The target is Ribosomal RNA processing protein 1 homolog A-like from Cucumis melo.

Target sequence: MEEVVEGDQNFTSLVMLLAFFNKATRDKTLRVIIKIWLPTQTSLFVGDMKKLWNGLFYCVWHTNKVPVQSKIINRLASLLLHLNLLFTFQYFSVFLVTMHCEWVEIDALRLDKFYLLIRRFVHQFFALLKKHSWDLELCCRLVQVLEQRVFFTNDKFHGNGNGVSYQIASVFLKELRHFFPFGRKLSMSCSSHSFFQ

Starting nanobody, numbered sequentially along the chain: QVQLVESGGGLVRTGGSLRLSCAASGSLGDINLFKWYRQAPGLQREWIATILDERTKAYASSVEGRFTGSRENEETVYLYLNNLEPEDTAVYYCEVFLIERLKQYWGQGTQVTVSS

Predicted complex (target, then binder):
């Protein structure tokens, strides 16, 4: 018999508390998930990660004050820099799935905060890749996630969320230009090569 | 330091009922929840109930409808065992989960024996 670490037990308890009707309980639970529990995880079953993201989505959904919205969004996105690397790809991949599935439920009053959420997640993922010196394997894994979840998804499962894939793609391209101002870099390379004929 | 003491176990006939108690002492923090487990001879410990408060509870399918948990106050939970069968014979354990430390504390258990 191995150790007593019951990840499934802690997960079930945390998800129950994250969905609790009392705001103080939800807020404390969210802090524990972000600061303590998620950083110690290496993987979850896909179904469990989806349940977690439904709870996290609910936490963002209920924030009404702009300073509170920005704080929660930035904390969720900054986790991309603090999680186990492979787990980060799972966390990000299921984030994208959740945005597609829940997009039709987002009314006009809430759209701005969910656009911010998408922008911060994409930004922090590029920051993660930069931290790893744009490692080819990690970049290829990101491309695979985007192909599966954004660019080449089967739209039959999106409902009326037709625009969300274009929003994610637009944010991705904007952040890519931010991290790779191609014109300046290419110009320097071309100059260097012509002197070594 | 948290300590848990279970009580209320005993010998009962098939179809009978028992009330188990779990009393906690020590600092439980602001947010916690209680769980009930049982372990029959030769088997692994089985989760049977989770109790946050009177409105928020969960049960294993093996006991749903027959067992009911309740929380009297911050330190005390009960498990009402109804329509007991010989297969319910086990040591019943209480656990408290403290959210702020992701930490579990266990009691020593109370024996429930269901005779034919």
């Amino acid at each position: 018999m191995e150790e007593v670490v019951e990840g499934d037990q802690n997960f079930t308890s945390l998800v129950m508390l994250l969905a609790f009707f009392n705001k103080a309980t939800r807020d404390k639970t969210l802090r524990v998930i972000i600061k303590i529990w998620l950083p110690t995880q290496t993987s979850l079953f896909v179904g469990d990660m989806k349940k977690l993201w439904n709870g996290l989505f609910y936490c963002v959904w209920h924030t009404n004050k702009v300073p509170v919205q920005s704080k929660i969004i930035n904390r969720l996105a900054s986790l991309l820099l603090h999680l186990n690397l492979l787990f980060t790809f799972q966390y990000f991949s299921v984030f994208l799935v959740t945005m597609h599935c829940e997009w039709v439920e987002i009314d006009a009053l809430r759209l701005d905060k969910f656009y911010l959420l998408i922008r911060r997640f994409v930004h922090q993922f590029f920051a993660l890749l930069k931290k790893h010196s744009w490692d080819l394997e990690l970049c290829c894994r990101l491309v695979q996630v985007l192909e599966q979840r954004v660019f080449f998804t089967n739209d039959k499962f999106h409902g009326n969320g037709n625009g969300v894939s274009y929003q994610i793609a637009s944010v991705f391209l904007k952040e890519l230009r931010h991290f790779f101002p191609f014109g300046r870099k290419l110009s320097m390379s071309c100059s260097s090569h012509s002197f070594f004929q | 330091q948290v300590q848990l003491v279970e009580s209320g176990g005993g010998l009962v006939r098939t179809g009978g009922s028992l009330r188990l108690s779990c009393a906690a002492s020590g600092s439980l923090g602001d947010i916690n929840l209680f769980k009930w487990y049982r372990q029959a001879p030769g088997l692994q410990r089985e989760w049977i109930a989770t109790i946050l408060d009177e409105r928020t509870k969960a049960y294993a399918s093996s006991v749903e409808g027959r067992f009911t948990g309740s929380r009297e106050n911050e330190e005390t939970v009960y498990l009402y065992l109804n329509n007991l069968e010989p297969e319910d014979t086990a040591v019943y354990y209480c656990e408290v989960f403290l959210i702020e430390r992701l930490k579990q504390y266990w009691g020593q258990g109370t024996q429930v024996t269901v005779s034919s």

All structures and binding effects here are computational estimates that experiments would have to confirm.

Round 1 makes the change L33H in the nanobody's CDR1, and computed binding goes down. Neither version settles into a reliable position on the target, so contacts cannot explain the difference. The starting design remains the parent sequence, the one on which the next change is made.

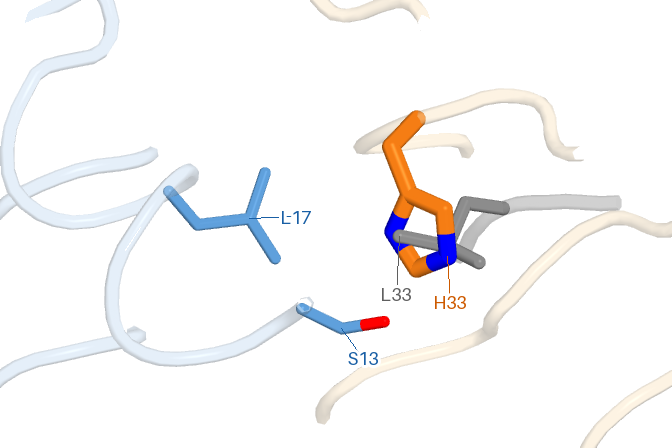
L33H beside target Ser13 and Leu17, with the old side chain gray, the new one orange and target residues blue. These views use one predicted model apiece and draw its polar contacts as dashes; the discussion ignores those that don't recur across predictions.

Round 2 tries A58L in CDR2, which is predicted to bind better. The model now places the nanobody with confidence, and Leu58 rests against target Met16. Leucine reaches farther than alanine, so it may supply a hydrophobic foothold on this helix. A58L enters the parent sequence.

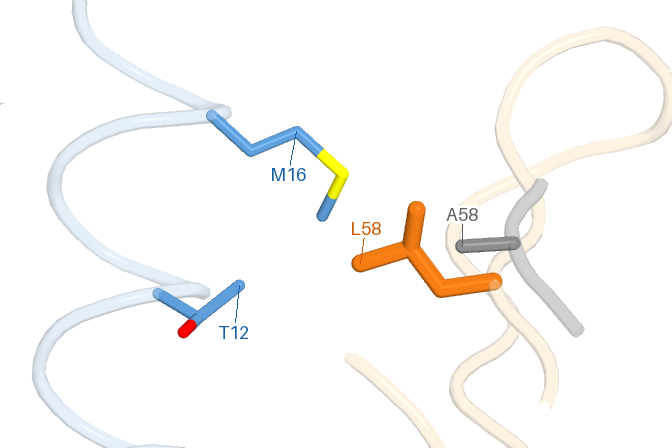
A58L with target Thr12 and Met16.

In round 3, F97S in CDR3 is disfavored by the calculation. The nanobody's Phe97 lies against target Asn10 and Ser13, whereas the serine variant has no dependable placement. Even polar target residues offer surface for a ring to cover, and serine is probably too small to do so.

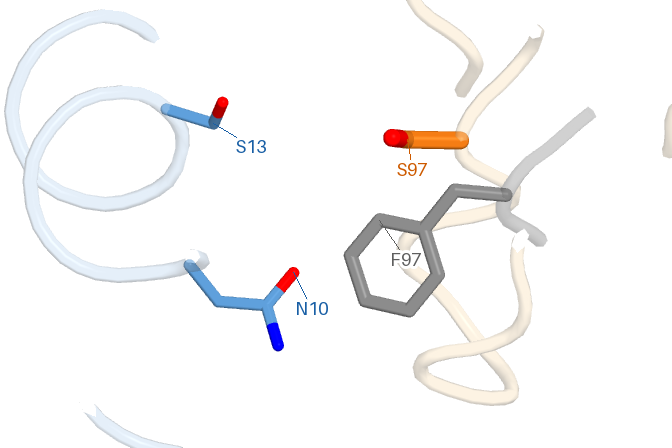
F97S with target Asn10 and Ser13.

The round 4 variant, L33M, is expected to be a weaker binder. In the parent sequence, Leu33 nestles among target Ser13, Met16 and Leu17, but with methionine the binding mode becomes uncertain. Both side chains are hydrophobic, which suggests that leucine's compact, branched shape also matters.

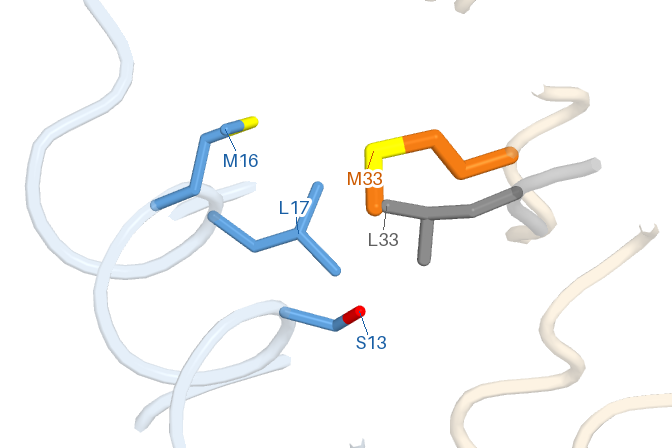
L33M with target Ser13, Met16 and Leu17.

With D30N in round 5, computed binding goes down sharply. Asp30 in CDR1 forms a salt bridge with target Lys28, and the asparagine variant cannot be positioned reliably. Because asparagine keeps nearly the same shape, the missing negative charge is the likely cause.

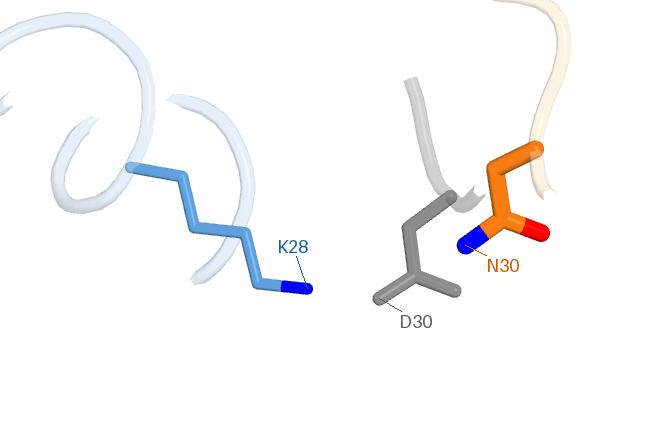
D30N laid onto the earlier design's pose, with target Lys28.

Round 6 introduces F97P, which is predicted to be highly damaging. The ring that covers target Asn10 and Ser13 is gone, and no clear arrangement of the complex emerges. Proline also restricts the backbone and lacks an amide hydrogen, so it may distort the base of CDR3.

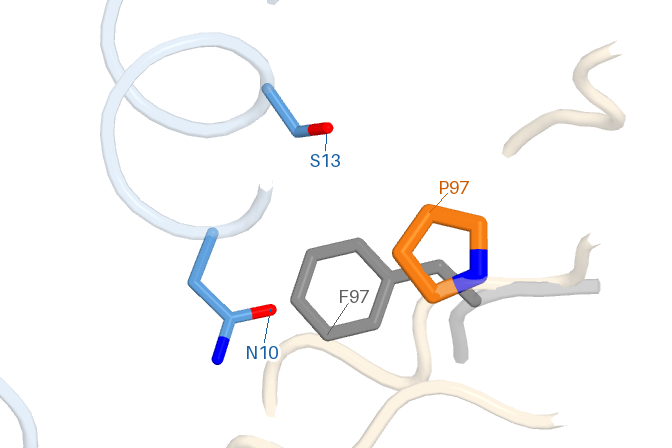
F97P with target Asn10 and Ser13.

F97N, in round 7, is predicted to bind much worse. Asparagine could in principle hydrogen bond to target Asn10 or Ser13, yet the model finds no convincing fit. Together with the serine and proline results, this suggests that the nanobody needs phenylalanine's broad nonpolar face here.

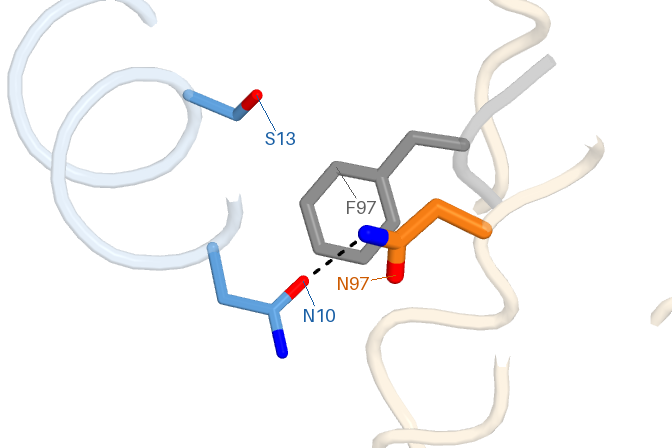
F97N with target Asn10 and Ser13.

Round 8 reverses a charge with K35E, and the calculation disfavors it. The nanobody's Lys35 hydrogen bonds to the backbone of target Gln9 and to Asn10 and Ser13, while the glutamate version has no well-defined placement. Glutamate is shorter and normally only accepts hydrogen bonds, so it probably cannot replace a donor. The parent sequence still carries A58L alone.

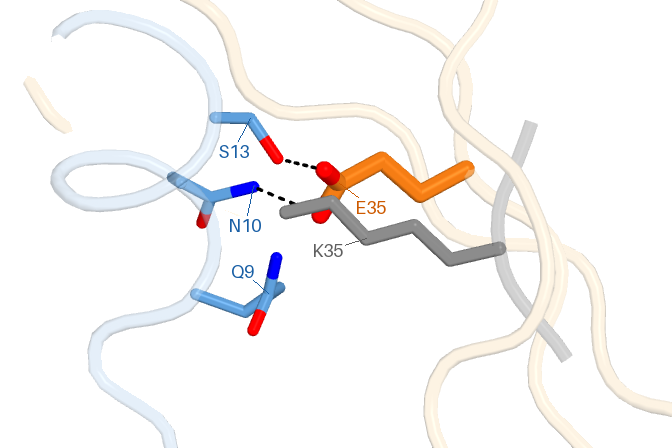
K35E with target Gln9, Asn10 and Ser13.

In round 9, L52F in CDR2 is predicted to be advantageous. Both the old and the new side chain touch target Leu17 and Phe20. With the partners unchanged, the gain may come from covering this hydrophobic patch more fully. The parent sequence takes on L52F.

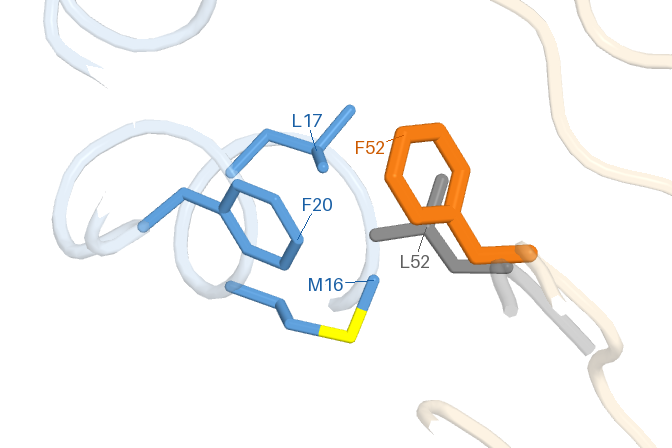
L52F with target Met16, Leu17 and Phe20.

Round 10 tests L33Y, expected to be a far weaker binder. The nanobody's Leu33 sits against target Ser13 and Leu17, and tyrosine leaves the model unsure where the nanobody belongs. Histidine, methionine and tyrosine all fall short, consistent with a snug space that accommodates neither rings nor a longer chain.

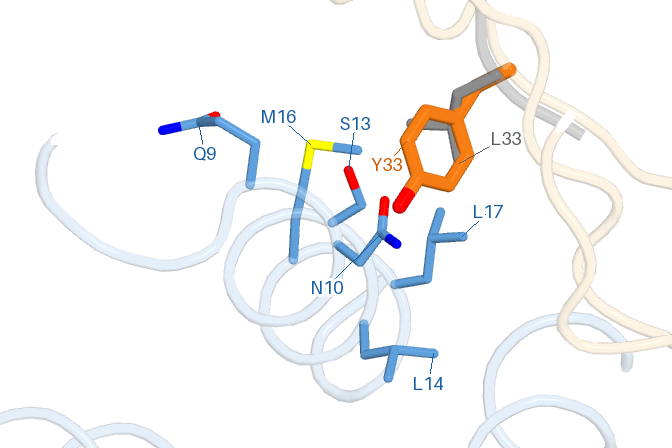
L33Y laid onto the earlier design's pose, with target Gln9, Asn10, Ser13, Leu14, Met16 and Leu17.

T56Y, the CDR2 change in round 11, is predicted to be tolerated, with binding about the same. Thr56 touches target Met16 and Phe20, while tyrosine keeps only Met16. The nanobody's neighboring Arg55 gains contact with target Phe21, perhaps offsetting the loss. The parent sequence keeps threonine.

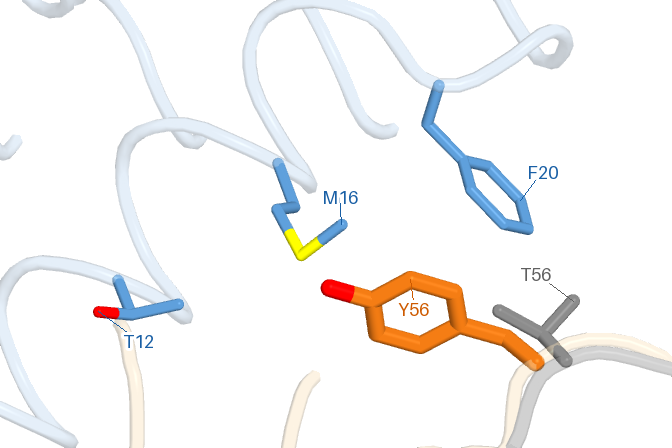
T56Y with target Thr12, Met16 and Phe20.

Round 12 combines D30S+F52S+F97Y+L102I, and computed binding goes down steeply. In the parent sequence, Asp30 pairs with target Lys28, Phe52 covers Leu17 and Phe20, Phe97 meets Asn10 and Ser13, and Leu102 in CDR3 lies among Leu14, Val32, Ile36 and Trp37. The variant has no trustworthy placement. Losing the charge and a hydrophobic ring is a plausible cause, but no single change can be blamed.

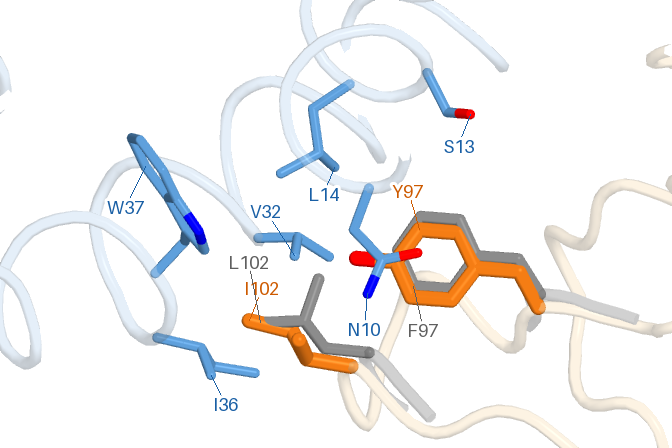
L102I and F97Y with target Asn10, Ser13, Leu14, Val32, Ile36 and Trp37.

Round 13 makes L102V alone, which is strongly disfavored by the calculation. The nanobody's Leu102 reaches into the hydrophobic cluster of target Leu14, Val32, Ile36 and Trp37, and with valine the predicted complex becomes unreliable. Valine is one carbon smaller and probably leaves this site underfilled.

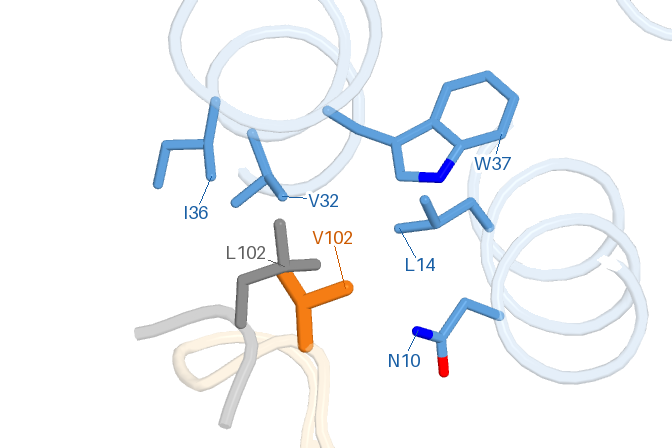
L102V with target Asn10, Leu14, Val32, Ile36 and Trp37.

For K35R in round 14, computed binding goes up. Like lysine, arginine leans on target Gln9 and hydrogen bonds to its backbone and to Asn10 and Ser13. Its broad, donor-rich tip may make these bonds with better geometry, though the contacts do not settle this. Elsewhere, the nanobody's Arg55 picks up target Phe21, and its Leu33 moves off target Ser13 and Leu17. K35R joins the parent sequence.

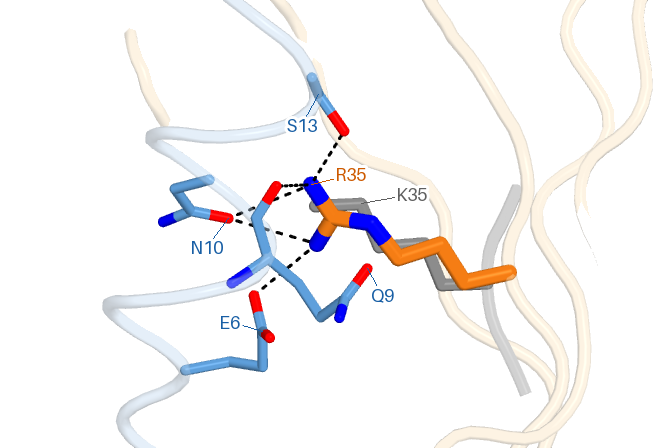
K35R with target Glu6, Gln9, Asn10 and Ser13.

Round 15 brings I31D in CDR1, predicted to bind far worse. Ile31 rests on target Thr25 and Lys28. Aspartate lets go of Thr25 and forms a salt bridge with Lys28, but the nanobody's Asp30 loses its own bridge to that lysine. A new bridge between nanobody Glu100 and target Arg31 does not rescue the result. The change appears to sacrifice nonpolar packing merely to move an existing charge pair.

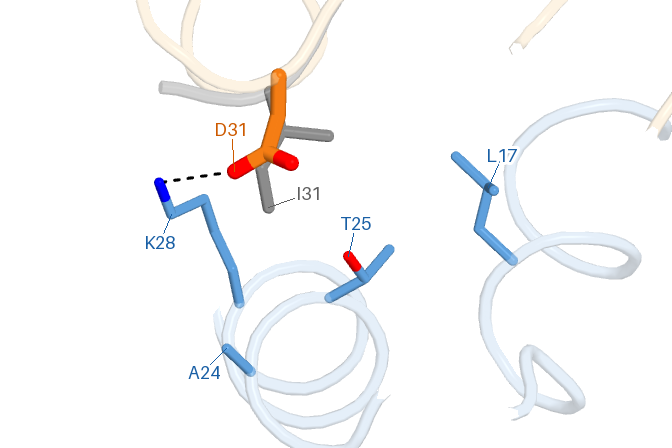
I31D with target Leu17, Ala24, Thr25 and Lys28.

In round 16, F52M leaves computed binding essentially unchanged. The nanobody's Phe52 by now touches target Ser13, Met16, Leu17 and Phe20, and methionine retains Leu17 and Phe20. This suggests that hydrophobic reach beyond leucine's matters more than an aromatic ring. Phenylalanine stays in the parent sequence.

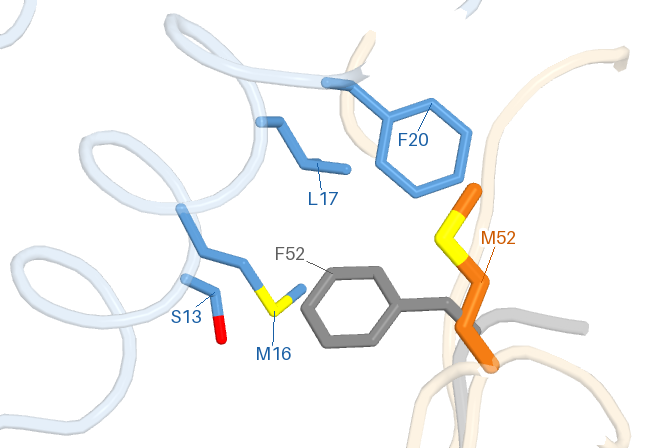
F52M with target Ser13, Met16, Leu17 and Phe20.

The round 17 combination, I31V+F52L+R55P+L102V, is expected to be a much weaker binder. Val31 loses target Thr25 and only grazes Leu17 and Lys28. Leu52 keeps target Leu17 and Phe20 but gives up Ser13 and Met16, and Pro55 lacks Arg55's contact with target Phe21. Val102 reaches target Ile36 and Trp37 but no longer Leu14 or Val32. The nanobody's Ile99 gains target Thr29, yet overall the packing thins. Earlier rounds make Val102 and Leu52 suspects, although their shares here cannot be separated.

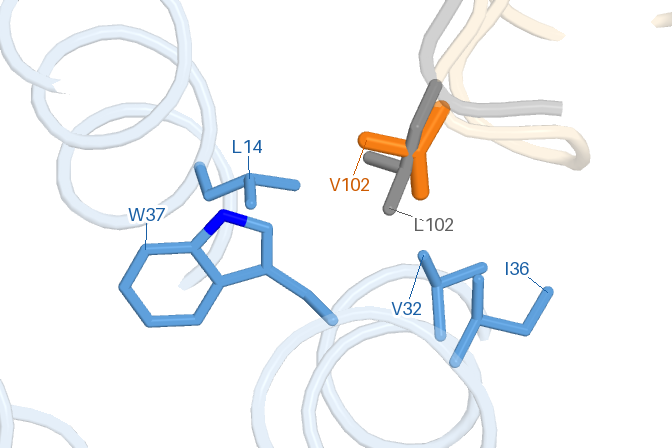
L102V with target Leu14, Val32, Ile36 and Trp37.

Round 18 applies R35Y+L102I+K103A+Q104S, and the calculation favors it. Tyr35 preserves arginine's contacts with target Gln9, Asn10 and Ser13 and adds packing against Asn10. In CDR3, Ile102 keeps all of leucine's target partners, and Ser104 hydrogen bonds to target Asn10 as glutamine does. Neither lysine nor alanine at nanobody position 103 contacts the target consistently. Nearby, the nanobody's Leu33 regains target Ser13 and its Phe97 shifts from Ser13 to Leu14, while its Arg55 and Leu58 lose target Phe21 and Met16, respectively. Conserved hydrogen bonds with added packing may explain the gain, but no change can take individual credit. All four are carried forward.

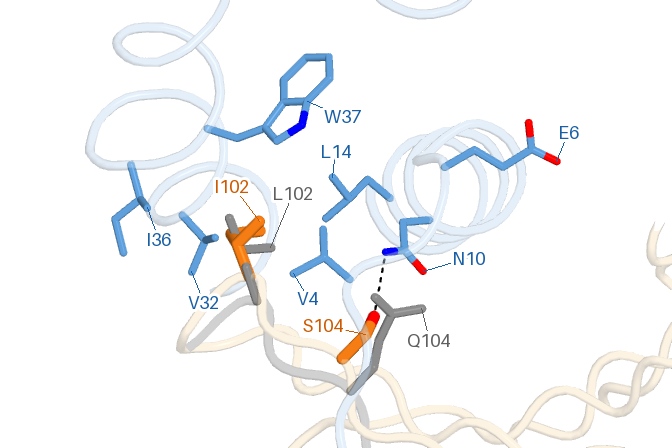
L102I and Q104S with target Val4, Glu6, Asn10, Leu14, Val32, Ile36 and Trp37.

The best design overall is this round 18 variant, K35Y+L52F+A58L+L102I+K103A+Q104S relative to the start. It has a confidently modelled interface and is predicted to bind far better than the starting nanobody.

Final sequence: QVQLVESGGGLVRTGGSLRLSCAASGSLGDINLFYWYRQAPGLQREWIATIFDERTKLYASSVEGRFTGSRENEETVYLYLNNLEPEDTAVYYCEVFLIERIASYWGQGTQVTVSS

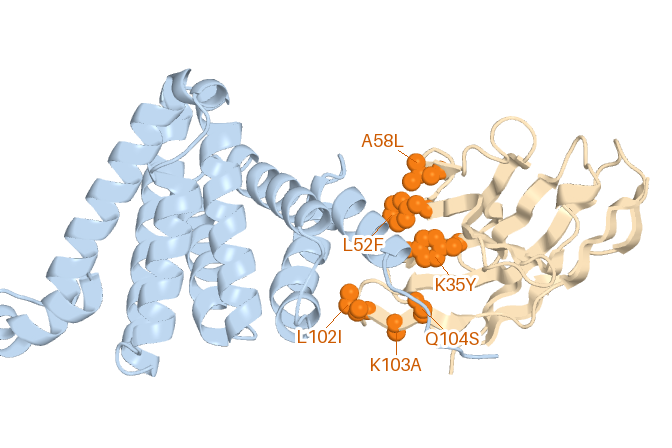
The final complex, with the target pale blue, the nanobody pale orange and side chains that differ from the start shown as orange spheres.

For this target, the predictions favor a binder that covers the hydrophobic faces of its helices. Nanobody position 102 suits leucine or, at least in the final combination, isoleucine against target Leu14, Val32, Ile36 and Trp37, with nanobody Ile99 packing alongside. Position 52 suits phenylalanine or methionine over target Leu17 and Phe20. Among the residues tried, the calculation prefers phenylalanine at nanobody position 97, leucine at 33 and isoleucine at 31. It also favors leucine over alanine at 58, although that contact with target Met16 is absent from the final model.

On the polar side, the predictions favor a long hydrogen bond donor at nanobody position 35, such as arginine or the final design's tyrosine, facing target Gln9, Asn10 and Ser13. The nanobody's framework Tyr37 and Trp47 support it at Gln9, and its Ser104 at Asn10. Target Lys28 calls for a negative charge at nanobody position 30, joined by Glu100 in the final model. The changes to avoid, by these predictions, are removing that charge, adding acids at nanobody positions 31 or 35, placing a ring or methionine at 33, and shrinking the side chains at 97 or 102.